Client: The target is an SprT-like domain-containing protein from Bacteroidales.

Target sequence: MEITTKILKERFIEYNKRYFDDKLPMVDFRRHRTGNPVARLNTPNNGNLSISFSTVYNWNDKLIRDTLIHEMIHLYLVVNKKEWIFDHGIPFHLCCLKFLLKYRIDALGWFTKYPRF

Starting binder: MSREERIAELKDEIAQIDHQISVVNHVLNYYAERAANGEEMDDDEDNMTIEELEELRRWPRRRRAKYAALLAAA

Predicted structure:
């Protein structure tokens, strides 16, 4: 399906309550027309956080969930000032492995392919 | 699929699995280094136990053995 910012916001609110104790701050939701990155957390100097998804992929519910949780883990680490260096440090890997073990959510993308239209 | 394409695909799968194992090993080594330095376990809710990490590593190790056998038979 085509990804929309409405879907992203609804899912973010759901997952924030379910997995992050409703403690993550709300962010803006955007889309980008390039395939790389698949998604990203934007942390500009003005402090306006946003999450962007690529429009070039044929999204499904599992793929949206696993990808959005990946970005929400980045958000969790940024707002909690945990030591994260190069995006994929120890704190990020711990969170992703915990999501895989506890919830079977593939936030690392180990078993995930991103089909284009 | 040609035999050469199949072999290349199997090698790529093994390389991806080796990366997955290395991520888990990197976290295990992080905890081993803390213990060797006499650091006490903190109460961080983001921590995982050694047993949990070993469980996560077991699955890609089994997959690797499967693909290694397929490659040897190719």

Consultant: Every structure and binding outcome here is a computer prediction, not a measurement.

Client: Is the Y31A variant predicted to be a tighter or a looser binder than the starting sequence?

Consultant: Much looser. Y31, in the binder's first helix, rests against target L94, and with alanine the model finds no convincing way to dock the binder. Removing the ring probably takes away hydrophobic cover for that leucine, or support for the binder's own fold.

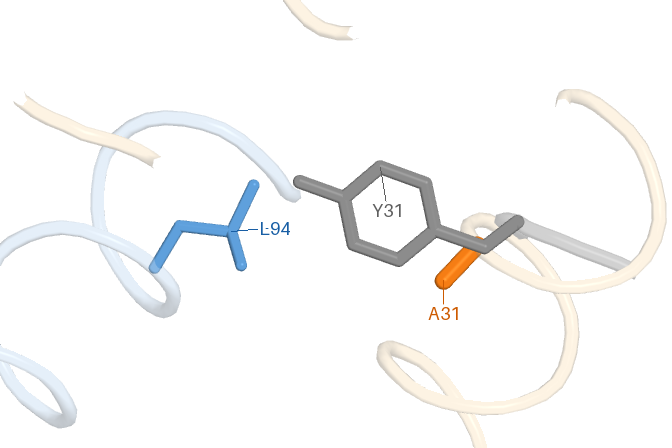
Y31A beside target L94, with the old side chain gray, the new one orange and target residues blue. Each close-up shows one of several predicted models, with close polar atoms joined by dashes; the text follows the consensus of the predictions, so the two can differ.

Client: Tell me plainly whether Q20S/E52Q helps or harms predicted binding.

Consultant: It harms it badly. Binder Q20, in the first helix, lies against target W110, and binder E52, in the second, against target L101. The variant has no reliable docked position. Serine shortens the reach at 20 and glutamine removes the charge at 52, and either could be responsible.

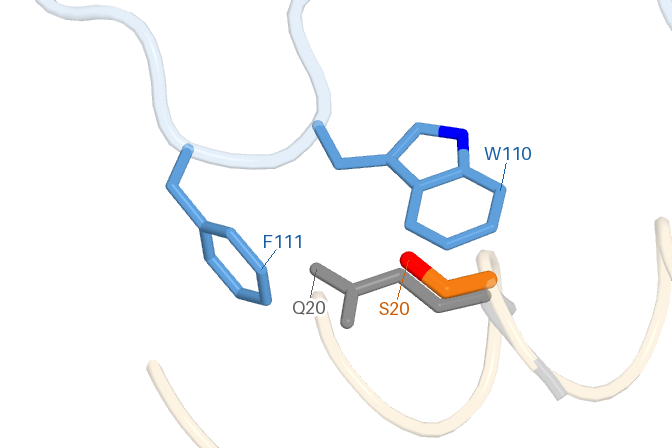
Q20S with target W110 and F111.

Client: Is modelled binding enhanced by N47R?

Consultant: No, it is greatly diminished. N47 sits in the loop between the binder's helices and only grazes target K98. Arginine leaves the docking uncertain, perhaps because it brings a positive charge near that lysine, or because asparagine helps the loop hold its shape.

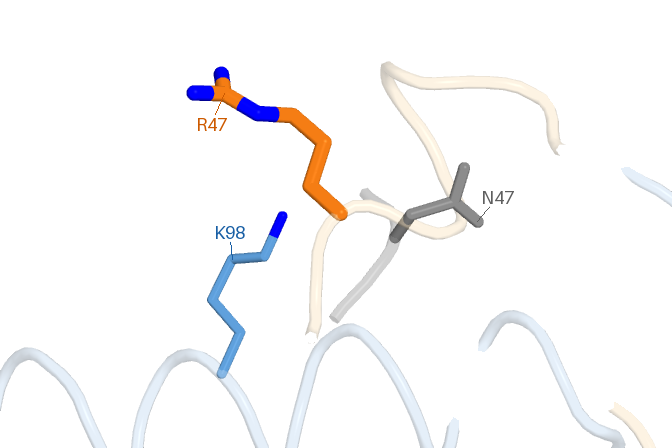
N47R, laid onto the parent's pose, with target K98.

Client: Would V23A/E54L be expected to outcompete the starting sequence for the target?

Consultant: Yes, plausibly it would, and it becomes the parent sequence. Binder V23 lies against target H93 and W110, whereas the smaller alanine meets target L108. Position 54, in the second helix, makes no lasting contact as either residue.

The first helix seems to settle differently. Binder D12 gains a salt bridge to target K113, and binder H19 meets target F111. Meanwhile binder Q20, Y31 and W59 lose their respective contacts with target W110, L94 and F111. A smaller side chain at 23 could allow this shift, though the two changes are not separated here.

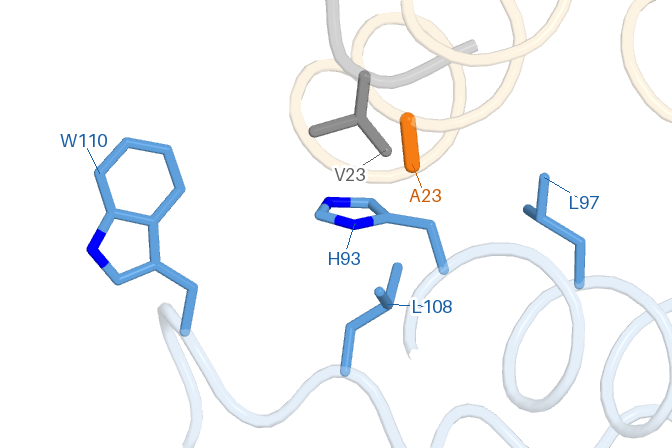
V23A among target H93, L97, L108 and W110.

Client: Relative to the new parent sequence, is D12A/Y30R/L56I predicted to bind more tightly or more loosely?

Consultant: Far more loosely, with no dependable complex. Alanine cannot keep binder D12's salt bridge to target K113. Arginine puts a charge where binder Y30 covers target I90. Isoleucine branches closer to the backbone than binder L56, which nestles among target L97, L100 and L101. Any of these could contribute.

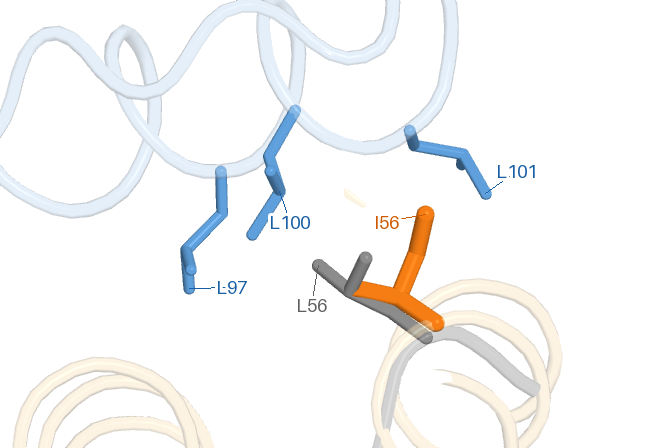
L56I, superimposed on the parent's pose, with target L97, L100 and L101.

Client: Does Q16R help or harm binding in the model?

Consultant: It helps, and the change is carried forward. Binder Q16, in the first helix, only brushes target D106, F111 and T112. Arginine is longer and positively charged, and it forms a salt bridge with D106, which likely explains the gain. Binder Q20 also picks up a contact with target L108.

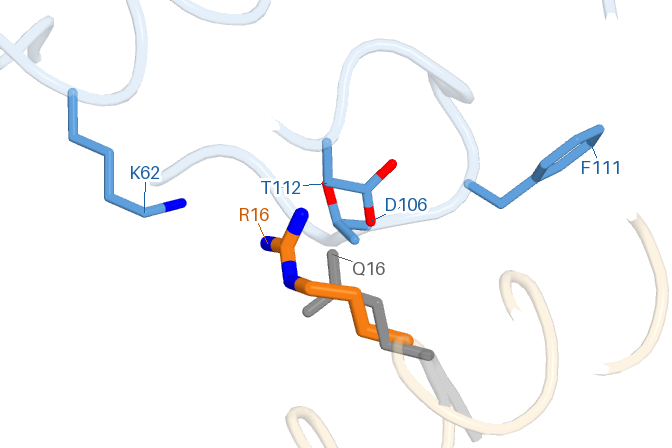
Q16R with target K62, D106, F111 and T112.

Client: Does H26Y enhance predicted binding?

Consultant: No, it is essentially unaltered, so the parent sequence keeps H26. Histidine and tyrosine both lie against target I90 and H93, suggesting that either flat ring serves at this point on the first helix. Binder Q20 loses its contact with target L108, at no evident cost.

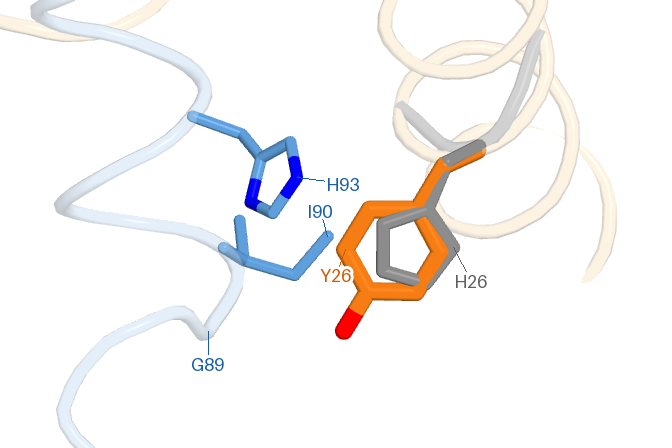
H26Y next to target G89, I90 and H93.

Client: Would H26T/Y30W/L56W be expected to outcompete the parent sequence?

Consultant: No, it would plausibly lose by a wide margin, and the model cannot place it with confidence. Threonine removes the binder's ring from target I90 and H93. The tryptophans add bulk where binder Y30 meets target I90 and binder L56 meets target L97, L100 and L101. Lost packing and crowding are both possible causes.

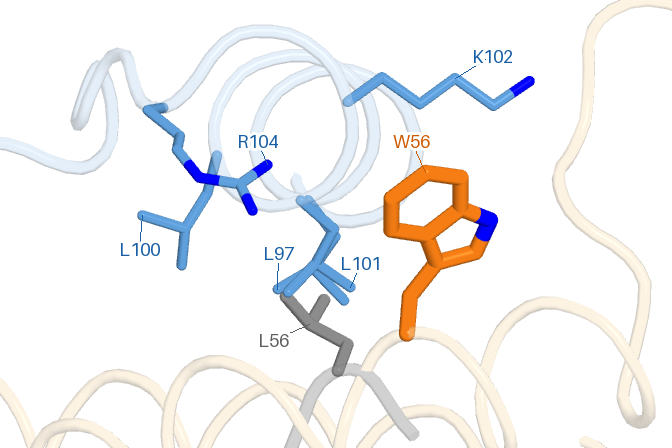
L56W with target L97, L100, L101, K102 and R104.

Client: Is R16E a tighter or a looser binder, by prediction?

Consultant: Much looser. Binder R16 pairs with target D106, and glutamate replaces that attraction with like charges, leaving no credible docked arrangement. Arginine beats glutamine here and glutamate falls far behind arginine, which fits a preference for positive charge facing D106.

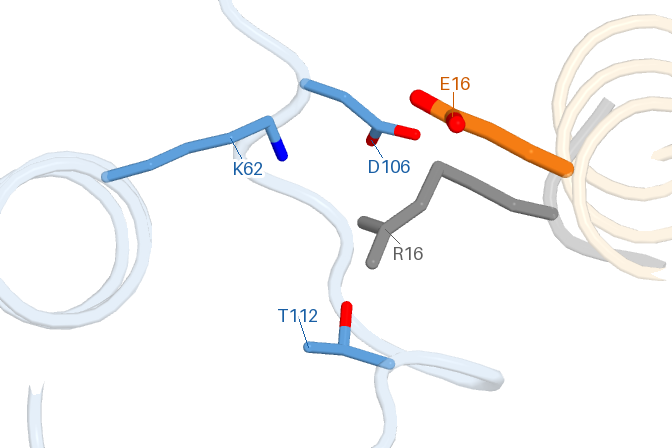
R16E with target K62, D106 and T112.

Client: Plainly, does Y30H/N47V help or harm computed binding?

Consultant: It harms it severely, and no stable pose emerges. Histidine offers a smaller, more polar ring than binder Y30 to target I90. Binder N47 only skims target L94 and K98, but a branched valine may not suit the loop's backbone shape. The pair does not reveal which change matters more.

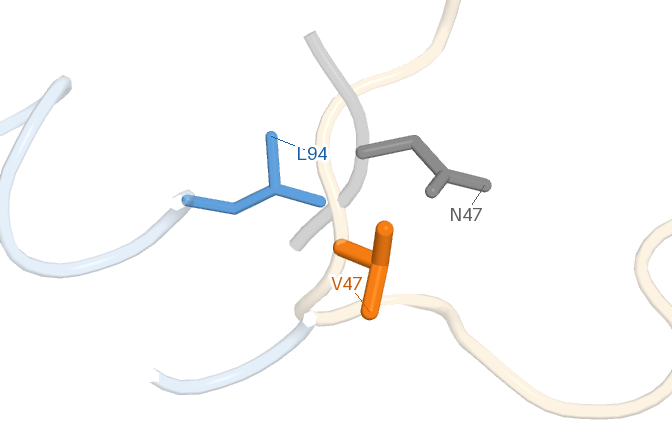
N47V near target L94.

Client: Is binding predicted to be enhanced by H26E/D46G/L53D?

Consultant: No, it is sharply diminished, with no trustworthy docking. In the binder's loop, D46 rests on and hydrogen-bonds to target Y76, forms a salt bridge with target K82, and makes a backbone hydrogen bond to target K98. Glycine discards that side chain and makes the loop more flexible.

The other changes put acids near hydrophobic surface, since binder H26 covers target I90 and H93, and binder L53 lightly touches target L97. The blame cannot be divided among them.

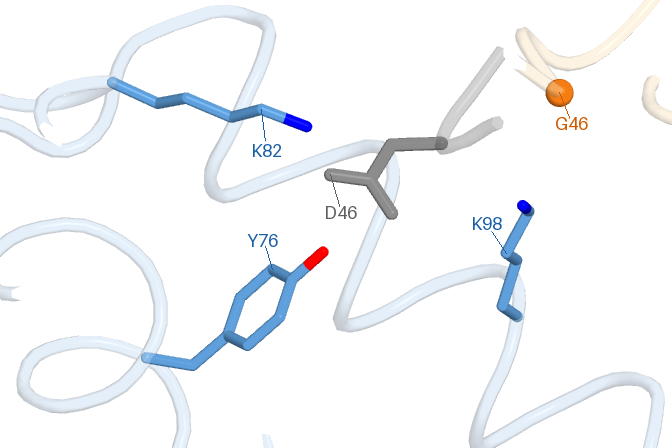
D46G, laid onto the parent's pose, with target Y76, K82 and K98.

Client: Would A23K outcompete the parent sequence in the model?

Consultant: No, it would plausibly lose heavily. Binder A23 tucks against target L108, and with lysine the complex is no longer well defined. A long, charged side chain probably has neither room nor a suitable partner in this close, largely hydrophobic spot.

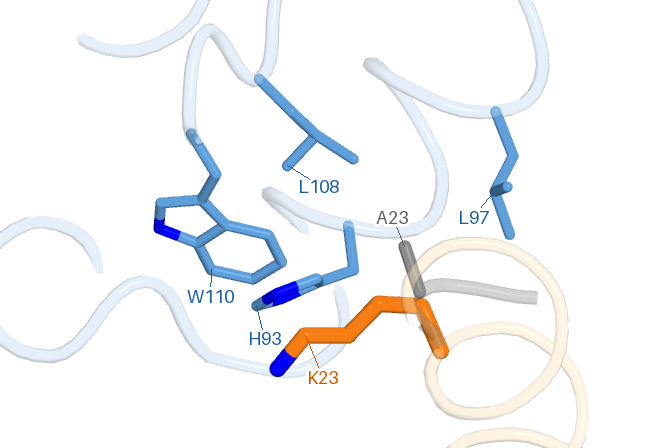
A23K among target H93, L97, L108 and W110.

Client: Is E45D expected to bind more tightly or more loosely?

Consultant: Neither. Predicted affinity matches the parent sequence, which keeps E45. Both acids at this binder loop position make a backbone hydrogen bond to target K98, so a slightly shorter side chain seems to matter little.

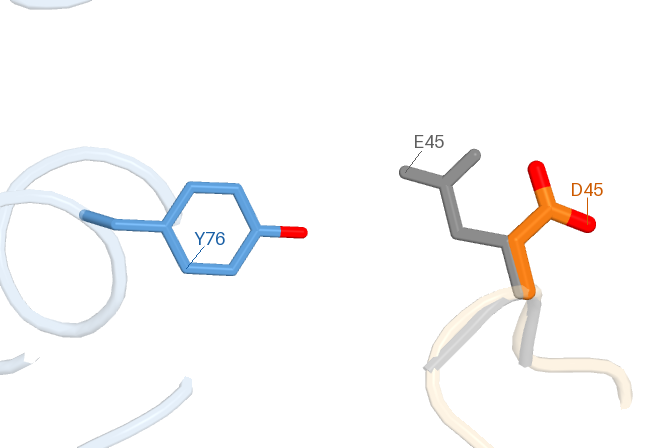
E45D with target Y76.

Client: Does R16Q/A23V/K66H help or harm predicted binding?

Consultant: It harms it greatly. Binder Q16 has no lasting contact in place of the salt bridge to target D106, and binder V23 moves from target L108 back to H93 and W110. Binder position 66 stays clear of the target with either residue.

Starting contacts return, with binder Q20 on target W110, binder Y31 on target L94 and binder W59 on target F111. Binder H19 leaves target L108, and Q20 gives up target L100 and its hydrogen bond to target D106. Since binder L54 is still present, position 23 looks like the cause of the earlier shift, although this loss of predicted binding belongs to the changes together.

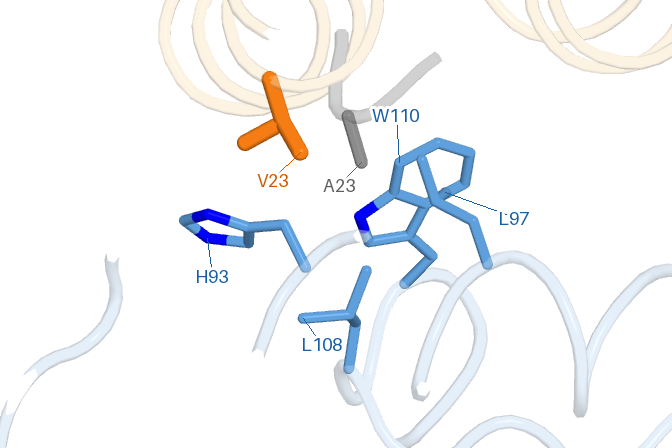
A23V with target H93, L97, L108 and W110.

Client: Is computed binding enhanced by D46K?

Consultant: No, it is greatly diminished, and the binder's placement becomes unreliable. Binder D46 ties the loop to target Y76, K82 and K98. Lysine removes the carboxylate and brings a positive charge toward the target's lysines. As this is a lone change, it is good evidence that the model favors the acid here.

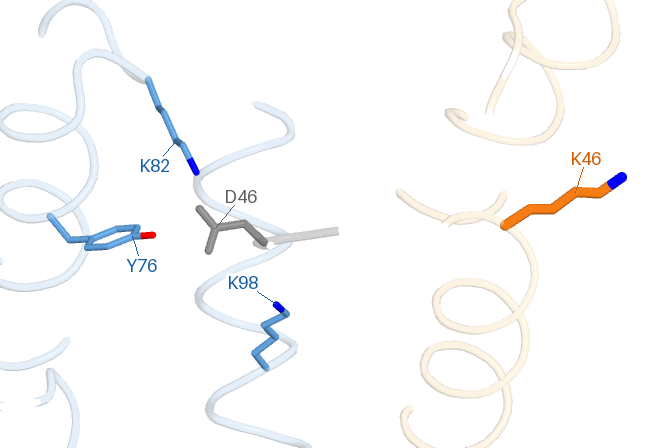
D46K, superimposed on the parent's pose, with target Y76, K82 and K98.

Client: Would H26Y/P60V/A74V be predicted to outcompete the parent sequence?

Consultant: Yes, plausibly it would, and it becomes the new parent sequence. Binder Y26 keeps the histidine's contacts with target I90 and H93. Binder P60 has no lasting contact, while V60 just reaches target L100, and position 74, at the binder's end, stays off the target. Binder E55 gains target L101, and binder Q20 loses target L108.

H26Y alone is neutral, so the gain probably involves the other changes or their combination. Replacing proline may make the second helix more regular, but no design tests that separately.

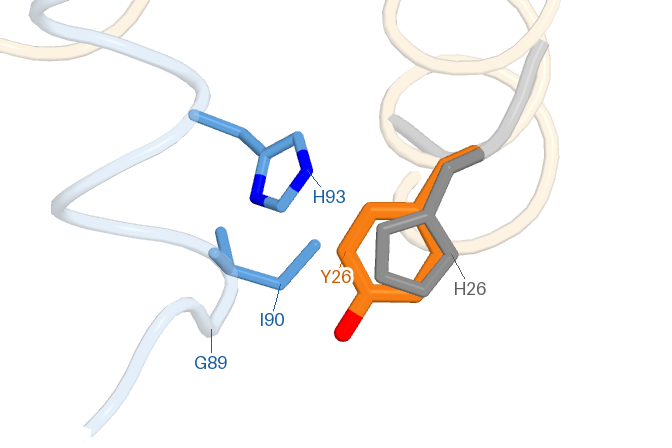
H26Y with target G89, I90 and H93.

Client: Against that parent sequence, is A23M/L56E a tighter or a looser binder in the model?

Consultant: Far looser, without a convincing bound structure. Methionine needs much more room than binder A23 occupies against target L108. Glutamate puts a charge where binder L56 sits among target L97, L100 and L101. Both look unfavorable, though their effects cannot be told apart.

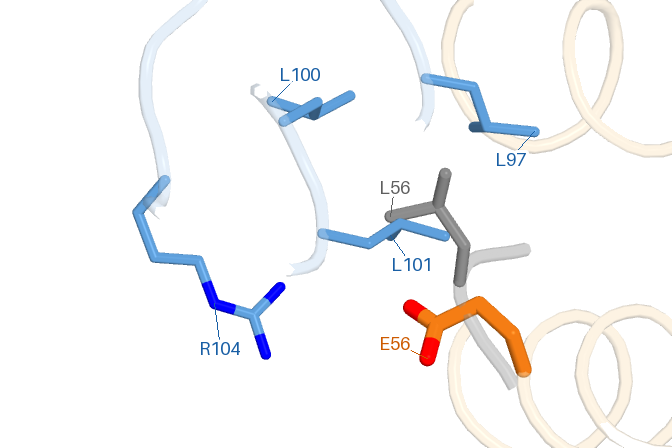
L56E with target L97, L100, L101 and R104.

Client: Tell me plainly whether E45P/E52L helps or harms modelled binding.

Consultant: It harms it badly, leaving the docking unresolved. Proline restricts the binder's backbone and may distort the loop where E45 hydrogen-bonds to target K98. Binder E52 lies against target L101, which leucine might seem to suit, so the contacts offer no clear case against that change.

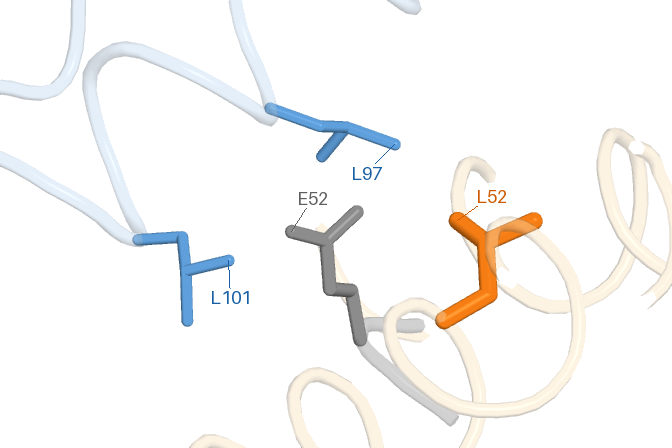
E52L, laid onto the parent's pose, with target L97 and L101.

Client: Which design is best overall?

Consultant: The one carrying Q16R/V23A/H26Y/E54L/P60V/A74V. It is predicted to bind far better than the starting sequence, with a confidently modelled interface.

Its sequence: MSREERIAELKDEIARIDHQISAVNYVLNYYAERAANGEEMDDDEDNMTIEELLELRRWVRRRRAKYAALLAAV

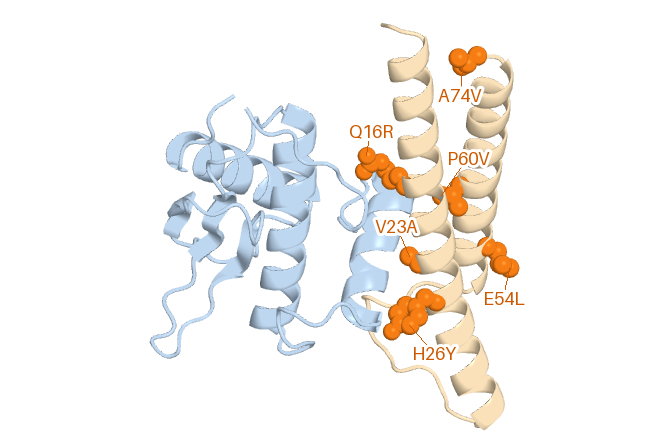
The whole final complex, with the target pale blue, the binder pale orange and side chains that differ from the start as orange spheres.

Client: What does this target want from a binder?

Consultant: The predictions favor hydrophobic cover for target I90, L94, L97, L100 and L101. The binder supplies it through a ring at 26, either histidine or tyrosine, along with V24, V27, Y30, M48, L56 and W59. Alanine suits binder position 23, against target L108, while binder H19 lies against target L108, W110 and F111.

Around that core, they favor complementary polar groups. Binder D12 pairs with target K113, and binder D44 and D46 with target K82, while the loop holds target K98 through backbone hydrogen bonds and accepts either acid at 45. Binder Q20 hydrogen-bonds to target D106. Arginine is preferred at binder position 16, although in the final model it rests against D106 without the earlier salt bridge and lies near the like charge of target K62.

The predictions disfavor an acid at binder position 16, lysine at 23 or 46, arginine at 47, and alanine at 31, a result seen in the starting sequence. Replacing Y30, E52 or L56 also looks risky, but those changes only come in combinations, so that caution is less certain.